Researcher: The target is a GntR family transcriptional regulator from Burkholderiales, and the sequence shown may be only one domain of it.
Target: MPTDLSGLLLAAEGATIELLKTEKGVMPANILHTSGKLAPSYQHWRRRHSREGHPYYLGDAYIDERLSRRIPKSAFKQYTTMRILRDMPDLKLQEIHQTITIGTADVELSRMLEIPLNAPVAHAYRTATDADGTIVFVGNGVYRGDVVRLDIKVAL
Starting binder, an 87-residue minibinder and the first parent sequence: MTDKEYMEMELRNVEKKIRALVKKLGRRLKKALRDGKLNEKKLQQILGDWAAGVISAVNMHEDIGADVSLDIDKDMNIKPKINVHQL

In silico complex, binder last:
Amino acid sequence: MPTDLSGLLLAAEGATIELLKTEKGVMPANILHTSGKLAPSYQHWRRRHSREGHPYYLGDAYIDERLSRRIPKSAFKQYTTMRILRDMPDLKLQEIHQTITIGTADVELSRMLEIPLNAPVAHAYRTATDADGTIVFVGNGVYRGDVVRLDIKVAL
Amino acid sequence: MTDKEYMEMELRNVEKKIRALVKKLGRRLKKALRDGKLNEKKLQQILGDWAAGVISAVNMHEDIGADVSLDIDKDMNIKPKINVHQL
Repeated sequence: MPTDLSGLLLAAEGATIELLKTEKGVMPANILHTSGKLAPSYQHWRRRHSREGHPYYLGDAYIDERLSRRIPKSAFKQYTTMRILRDMPDLKLQEIHQTITIGTADVELSRMLEIPLNAPVAHAYRTATDADGTIVFVGNGVYRGDVVRLDIKVAL
Repeated sequence: MTDKEYMEMELRNVEKKIRALVKKLGRRLKKALRDGKLNEKKLQQILGDWAAGVISAVNMHEDIGADVSLDIDKDMNIKPKINVHQL
């Protein structure tokens, strides 16, 4: 049940995280960054982030299953992956490695992000390692291409 | 800490990173100008490196976007306008 009006106001502001799929006991398919050792297994979450009904991000997160057991499923409908990991007690992250690649929307991305076919997107590939060198997180995210705008004027 | 306070902290942290990148950009441009090495190719390289850094800093966060405008004069002084926001 709603506990106050501020909760209703947050829902009315239209920010949502949809949990599309989750699967236990898996391994990430393509590990771009090889620094660190794999965990024995991962749990996968696929999520879509929207604001006022407009998708801007589609992500696949793989979290070391020994950690993901401690995460309530409701957290994946409320919080970003990085916030979930930061808030985990006793988790000390040693390194985060990110690769950004600019691409274009294929049919699936065009449908999921509600953008034209071939519209620009940013692919973000992330890994995070813990203090023991274990890869505890692998993330594959796709951003709508307009989430960063740069406008530069140079006098010569 | 409330969800709102957490987001405000994240936005401030990203803005701080972008401002640091702008200062680094300014130092690189002024050095290239002083050394007489600032041509179109060098300018594109320096601006490109800066832009990649900004995109990486913003896209570290699933729910943050940014609008950044730079006005760079002939002496390579930079006047930035930075808007970091929740998506």

Modeller: Every structure and every effect on binding discussed here is computed, not measured: a structure prediction model scores the interface, and the calls rest on that score.

Researcher: Take D49S first. Residue 49 of the binder is in helix 2. What does the substitution do?

Modeller: It is predicted to be neutral, so the parent sequence stays as it is. Neither the aspartate nor the serine makes a steady contact with the target. Swapping a charged side chain for a small polar one probably matters little where nothing on the target is there to meet it.

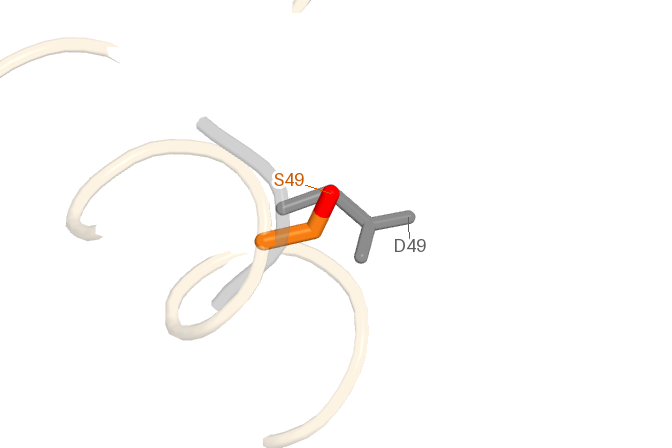
D49S on the binder, old side chain gray and new one orange; no target residue, which would be blue, is close enough to be drawn. Each close-up shows one of several predicted models, with close polar atoms joined by dashes; the text follows the consensus of the predictions, so the two can differ.

Researcher: Now a mutant with four substitutions: D3E+D63P+D71Y+L87A. What happens to the interface?

Modeller: This mutant is predicted to bind far more weakly than the parent sequence, and it is dropped. In the parent, binder D3 (helix 1) forms a salt bridge with target R83, D63 (loop) lies against T80, and D71 (strand 1) pairs with K153. L87, at the binder's C-terminus, contacts Y56 and V147 and hydrogen-bonds to R51 through its backbone. The model finds no reliable placement for the mutant, so its new contacts can't be read. Losing two acids opposite basic residues and trimming a leucine may all contribute, but nothing here separates the four.

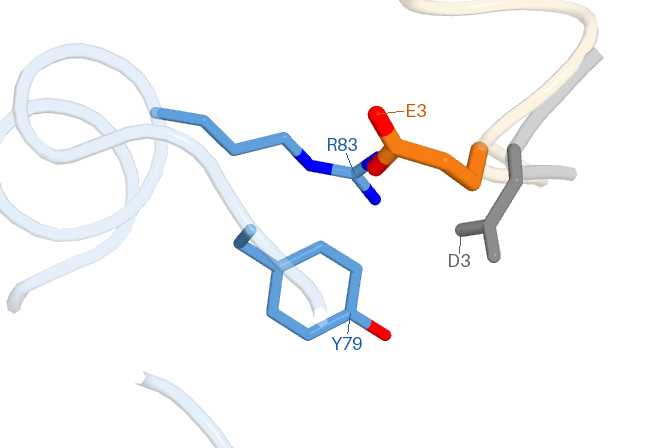
D3E laid onto the earlier design's pose, near target residues Y79 and R83.

Researcher: E62D is a single substitution in the loop after helix 2. It keeps the negative charge and shortens the side chain. How does it fare?

Modeller: It is predicted to be deleterious, so E62 stays. The glutamate does several jobs at once: a salt bridge with target R47, hydrogen bonds to both the side chain and the backbone of T81, and contacts with H49, Y57 and T80. The aspartate keeps only Y57 and T80 from that set, and turns to a salt bridge with R126 and a hydrogen bond to Y143 instead. The likely reason is reach: with the same charge on a shorter side chain, the new partners don't seem to make up for the old ones.

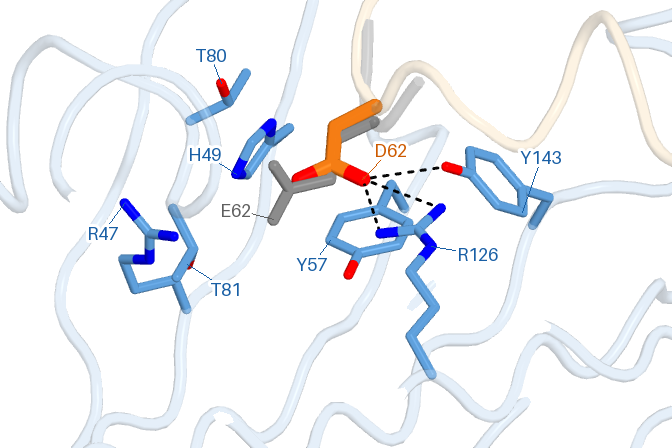
E62D in the binder loop, with target residues R47, H49, Y57, T80, T81, R126 and Y143.

Researcher: The next mutant combines N59Q+E62D+D63P+I72M. What does the model say?

Modeller: It is predicted to be strongly deleterious, and the parent sequence is kept. N59, in helix 2, touches target Y143 and hydrogen-bonds through its backbone to R126 and Y143. E62 and D63 have the roles already described, and I72 in strand 1 sits against V154 while its backbone pairs with K153 and A155. Again the model settles on no dependable pose. E62D is harmful by itself, but the result is worse than that single change, so the other three may add to the damage, in shares that can't be assigned.

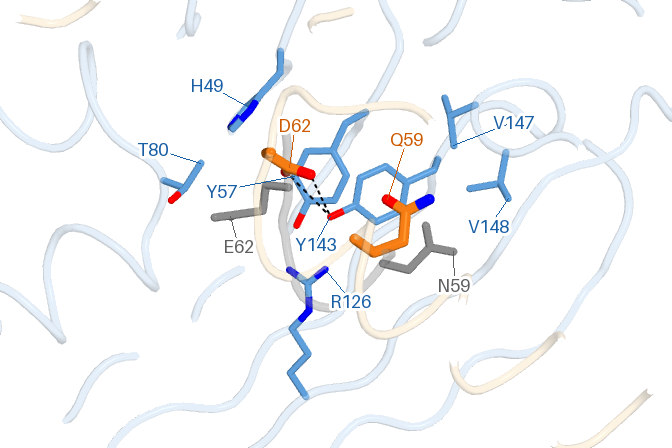
E62D and N59Q, with target residues H49, Y57, T80, R126, Y143, V147 and V148.

Researcher: N13E puts a negative charge in helix 1. What follows?

Modeller: The mutant is predicted to bind more tightly, and it becomes the new parent sequence. N13 has no steady partner on the target, whereas E13 forms a salt bridge with target R86. The salt bridge between binder D71 and K153 disappears from the model, yet the outcome still improves. Placing an acid near an arginine is the plain explanation.

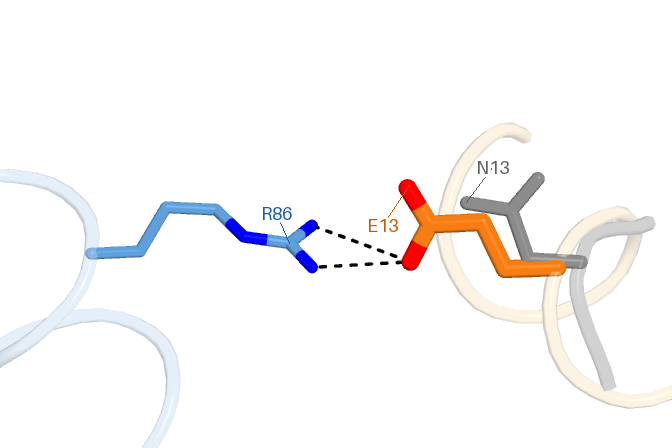
N13E in binder helix 1, with target residue R86.

Researcher: From that parent, consider D3N+I72L+K74E+Q86F.

Modeller: Together these are predicted to be deleterious, and the mutant is set aside. N3 loses the salt bridge with R83 and rests against target L5. L72 keeps everything I72 has, both the backbone pairing and the contact with V154. E74, in the loop after strand 1, still meets A155 but no longer L156. F86, in strand 2, makes only marginal contacts, as Q86 does. Binder E10 and D63 both pick up salt bridges with R83, while Y6 loses its contact there. Removing the charge at position 3 is a plausible cost, but the four changes arrive together.

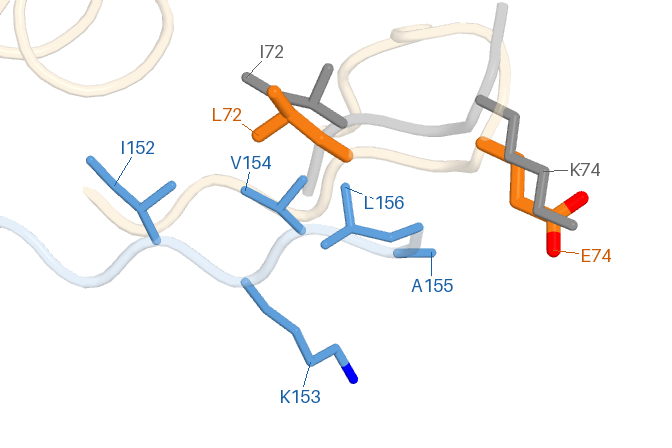
I72L and K74E, with target residues I152, K153, V154, A155 and L156.

Researcher: I46L, in helix 2, trades one aliphatic side chain for another. Does it register?

Modeller: It is predicted to be neutral, and the parent sequence doesn't change. Neither side chain has a steady contact with the target. The two are also alike in size and greasiness, which fits the lack of effect.

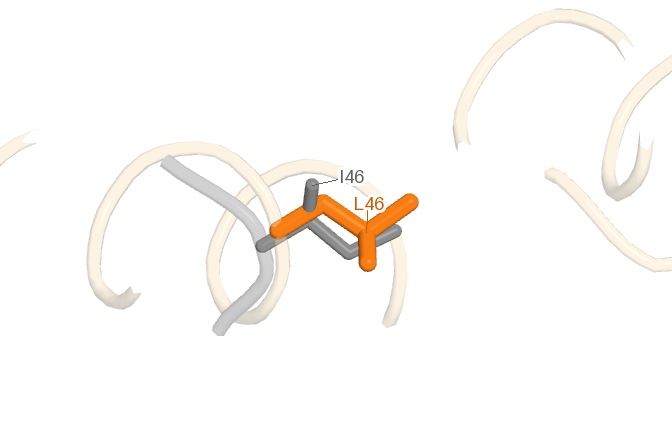
I46L in binder helix 2; no target residue is close enough to be drawn.

Researcher: Next is E10Q+D67T+I72M+Q86N, spread over helix 1 and both strands.

Modeller: This one is predicted to bind far more weakly, so the parent sequence stands. E10 has only marginal contact with target M82 and R86, and Q10 has nothing steady. D67, in strand 1, both touches R149 and forms a salt bridge with it; T67 keeps the touch and loses the charge pairing. M72 holds all of I72's contacts, N86 remains marginal, and binder L70 drops its contact with I152. Two acids facing a basic surface are gone, which may explain part of the fall, though no substitution is tested alone.

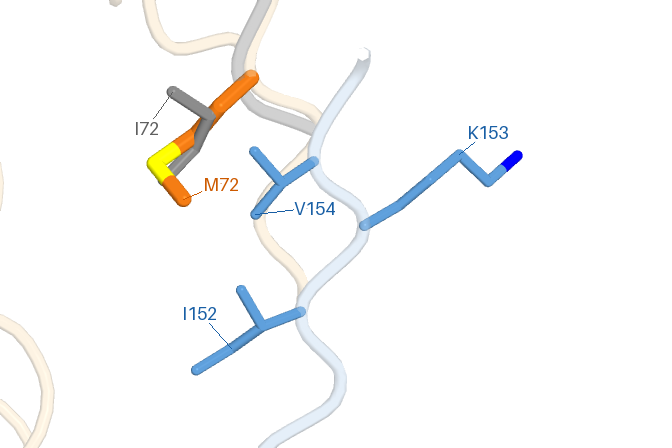
I72M in binder strand 1, with target residues I152, K153 and V154.

Researcher: Back to position 62, now with a greasy side chain: E62I.

Modeller: It is predicted to be deleterious, and glutamate remains. I62 still lies against target H49, Y57 and T80, but the salt bridge with R47 and the hydrogen bonds to T81 vanish. Nearby, the backbone hydrogen bond from binder H61 to Y143 and the contact between D63 and T80 are lost too. Isoleucine can fill space but can't replace charge or hydrogen bonding, which seems to be what this spot rewards.

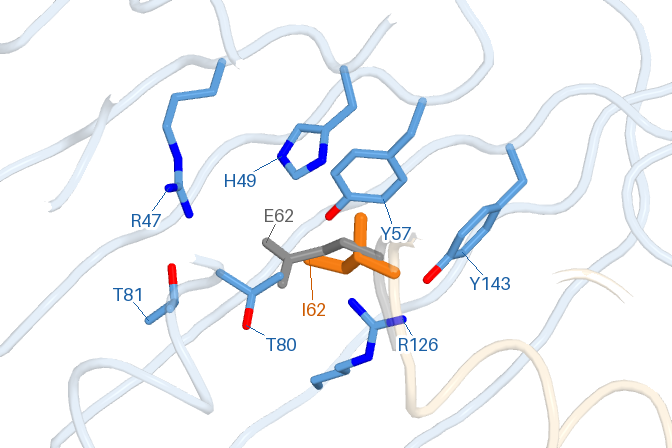
E62I in the binder loop, with target residues R47, H49, Y57, T80, T81, R126 and Y143.

Researcher: Y6E+L43V+V54M+L70I touches helix 1, helix 2 and strand 1. What is the call?

Modeller: Strongly deleterious, by prediction, so nothing is carried forward. In the parent sequence, Y6 lies across target R83 and R86, while L43 and V54 are only lightly involved, near V154 and L156 and near L150. L70 contacts I152 and pairs through its backbone with D151 and K153. The model gives the mutant no trustworthy pose, so the contacts don't show which change does the harm.

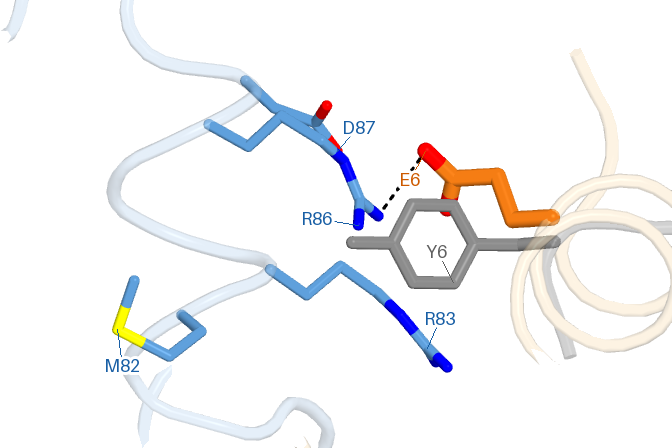
Y6E in binder helix 1, with target residues M82, R83, R86 and D87.

Researcher: N59L is a single substitution in helix 2, polar to hydrophobic.

Modeller: It is predicted to be beneficial, and L59 joins E13 in the parent sequence. The leucine keeps the contact with target Y143 and adds one with I100. The hydrogen bonds to R126 and Y143 survive because they come from the binder's backbone, not the side chain being replaced. Binder I55 also reaches L150 and E62 gains a hydrogen bond to Y57, though L70 loses I152. A hydrophobic side chain beside I100 is a sensible reason for the gain.

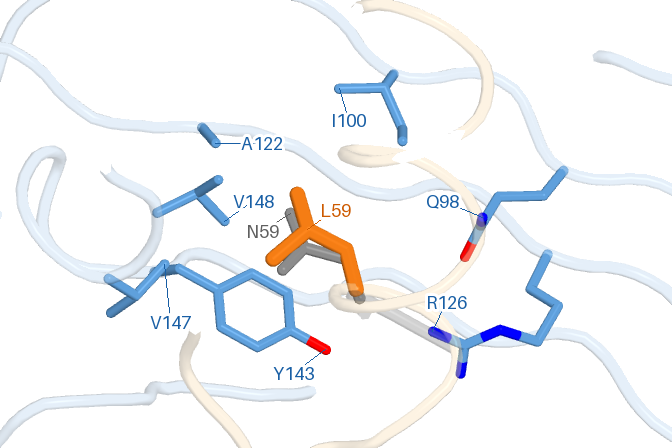
N59L in binder helix 2, with target residues Q98, I100, A122, R126, Y143, V147 and V148.

Researcher: D71L removes the acid in strand 1 that can pair with target K153.

Modeller: The effect is predicted to be neutral, and D71 stays in the parent sequence. The salt bridge with K153 gives way to a contact between the leucine and the same lysine. Perhaps contact with the lysine's carbon chain offsets the lost charge pairing.

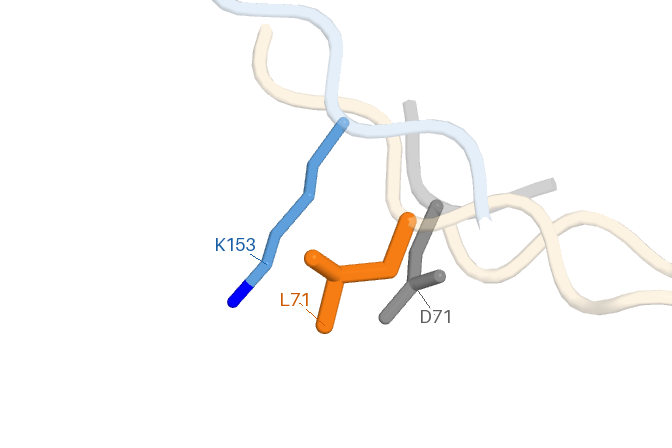
D71L in binder strand 1, with target residue K153.

Researcher: A66Y places a large aromatic ring at the start of strand 1.

Modeller: The mutant is predicted to bind far more weakly, so the alanine is kept. Y66 preserves the backbone pairing with target V147 and R149 and even adds contacts with V148 and L150, while binder L70 regains I152. But V58 loses V148, and E62 loses both its salt bridge with R47 and its contact with H49. The ring's bulk probably disturbs its neighbours more than its own contacts repay.

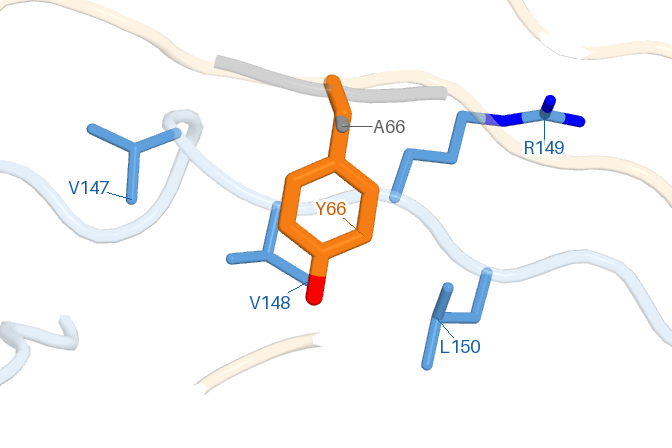
A66Y in binder strand 1, with target residues V147, V148, R149 and L150.

Researcher: Now L47K+W50F+S56N+D71E, three substitutions in helix 2 and one in strand 1.

Modeller: As a set they are predicted to be beneficial, and all four enter the parent sequence. K47 has a looser hold on target I152 than L47 does. F50 keeps I152 but gives up L150. N56 retains both hydrogen bonds to Q98, one from its backbone and one from its side chain. E71 is only marginally in touch with K153. Elsewhere, V54 gains L150 and L70 gains I152, while M9 loses R86 and I55 loses L150. The contacts don't clearly account for the improvement, and none of the four can claim it alone.

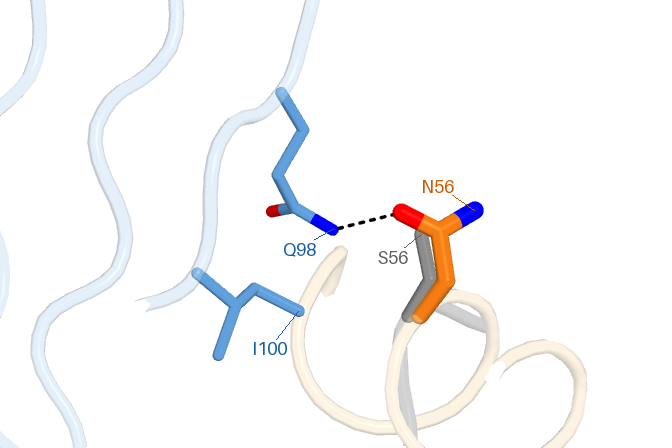
S56N in binder helix 2, with target residues Q98 and I100.

Researcher: Y6R tests position 6 alone, with a positive charge.

Modeller: It is predicted to be deleterious, and the tyrosine stays. R6 still touches target R83 and finds a salt bridge with D87, but it also brings like charge close to R83 and R86. The salt bridges from D3 to R83 and from E13 to R86 are lost, as is the hydrogen bond from D63 to H49; E10 gains one salt bridge with R86. Repulsion between arginines is the likely problem.

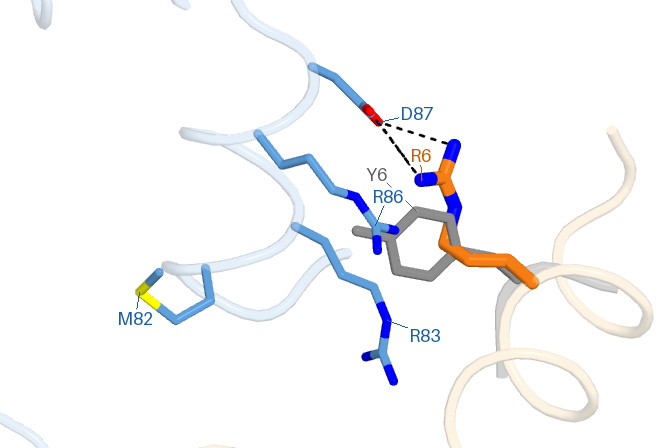
Y6R in binder helix 1, with target residues M82, R83, R86 and D87.

Researcher: Last, V68T in strand 1, similar in size but more polar.

Modeller: It is predicted to be neutral, so V68 remains. Both side chains touch target L150, and the backbone pairing with R149 and D151 is unchanged. Only a contact between E62 and T81 drops out. The similar size of the two side chains may be why so little changes.

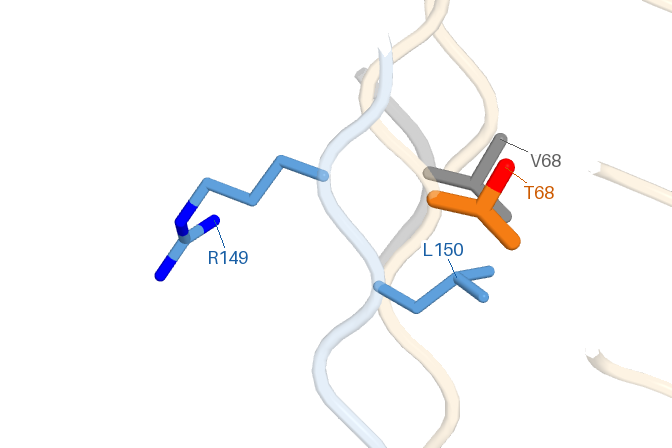
V68T in binder strand 1, with target residues R149 and L150.

Researcher: Which design comes out on top?

Modeller: The one carrying N13E+N59L+L47K+W50F+S56N+D71E. It is predicted to bind far more tightly than the starting design, with a confidently modelled interface, though whether it really binds is unknown.
Final binder: MTDKEYMEMELREVEKKIRALVKKLGRRLKKALRDGKLNEKKLQQIKGDFAAGVINAVLMHEDIGADVSLEIDKDMNIKPKINVHQL

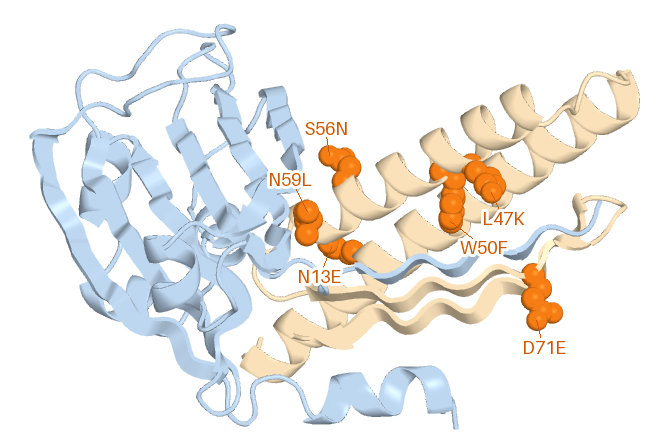
The whole final complex, target pale blue and binder pale orange, with the side chains that differ from the start as orange spheres.

Researcher: So what does this target want from a binder?

Modeller: The predictions favor three things. The first is acidic side chains in helix 1 facing the target's arginines: E13 with R86 is the clearest case, since it is tested alone, and D3 with R83 fits the same pattern, though position 3 changes only in groups. Between them, Y6 lies against both arginines. Arginine there is unfavorable; glutamate appears only in a failed group, so its own effect is open.

The second is a hydrophobic face on helix 2, where L59 meets I100 and Y143, F50 meets I152, and V54 and V58 meet L150 and V148. Only L59 has single-substitution support. N56 keeps the hydrogen bonds to Q98, but its benefit over serine is unproven.

The third is a strand whose backbone pairs with target residues 147 to 155. A66 should stay small. V68 tolerates threonine, and position 71 tolerates leucine as well as aspartate, so its salt bridge with K153 looks dispensable. D67 pairs with R149, but its value isn't isolated.

In the loop, E62 should stay glutamate: both a shorter acid and a greasy side chain are predicted to weaken binding. Proline at 63 appears only in two badly failing groups, which is reason for caution, not proof. The things to avoid are positive charge beside R83 and R86, bulk at 66, and effort spent on positions such as 46 and 49, where the side chains tested meet nothing on the target.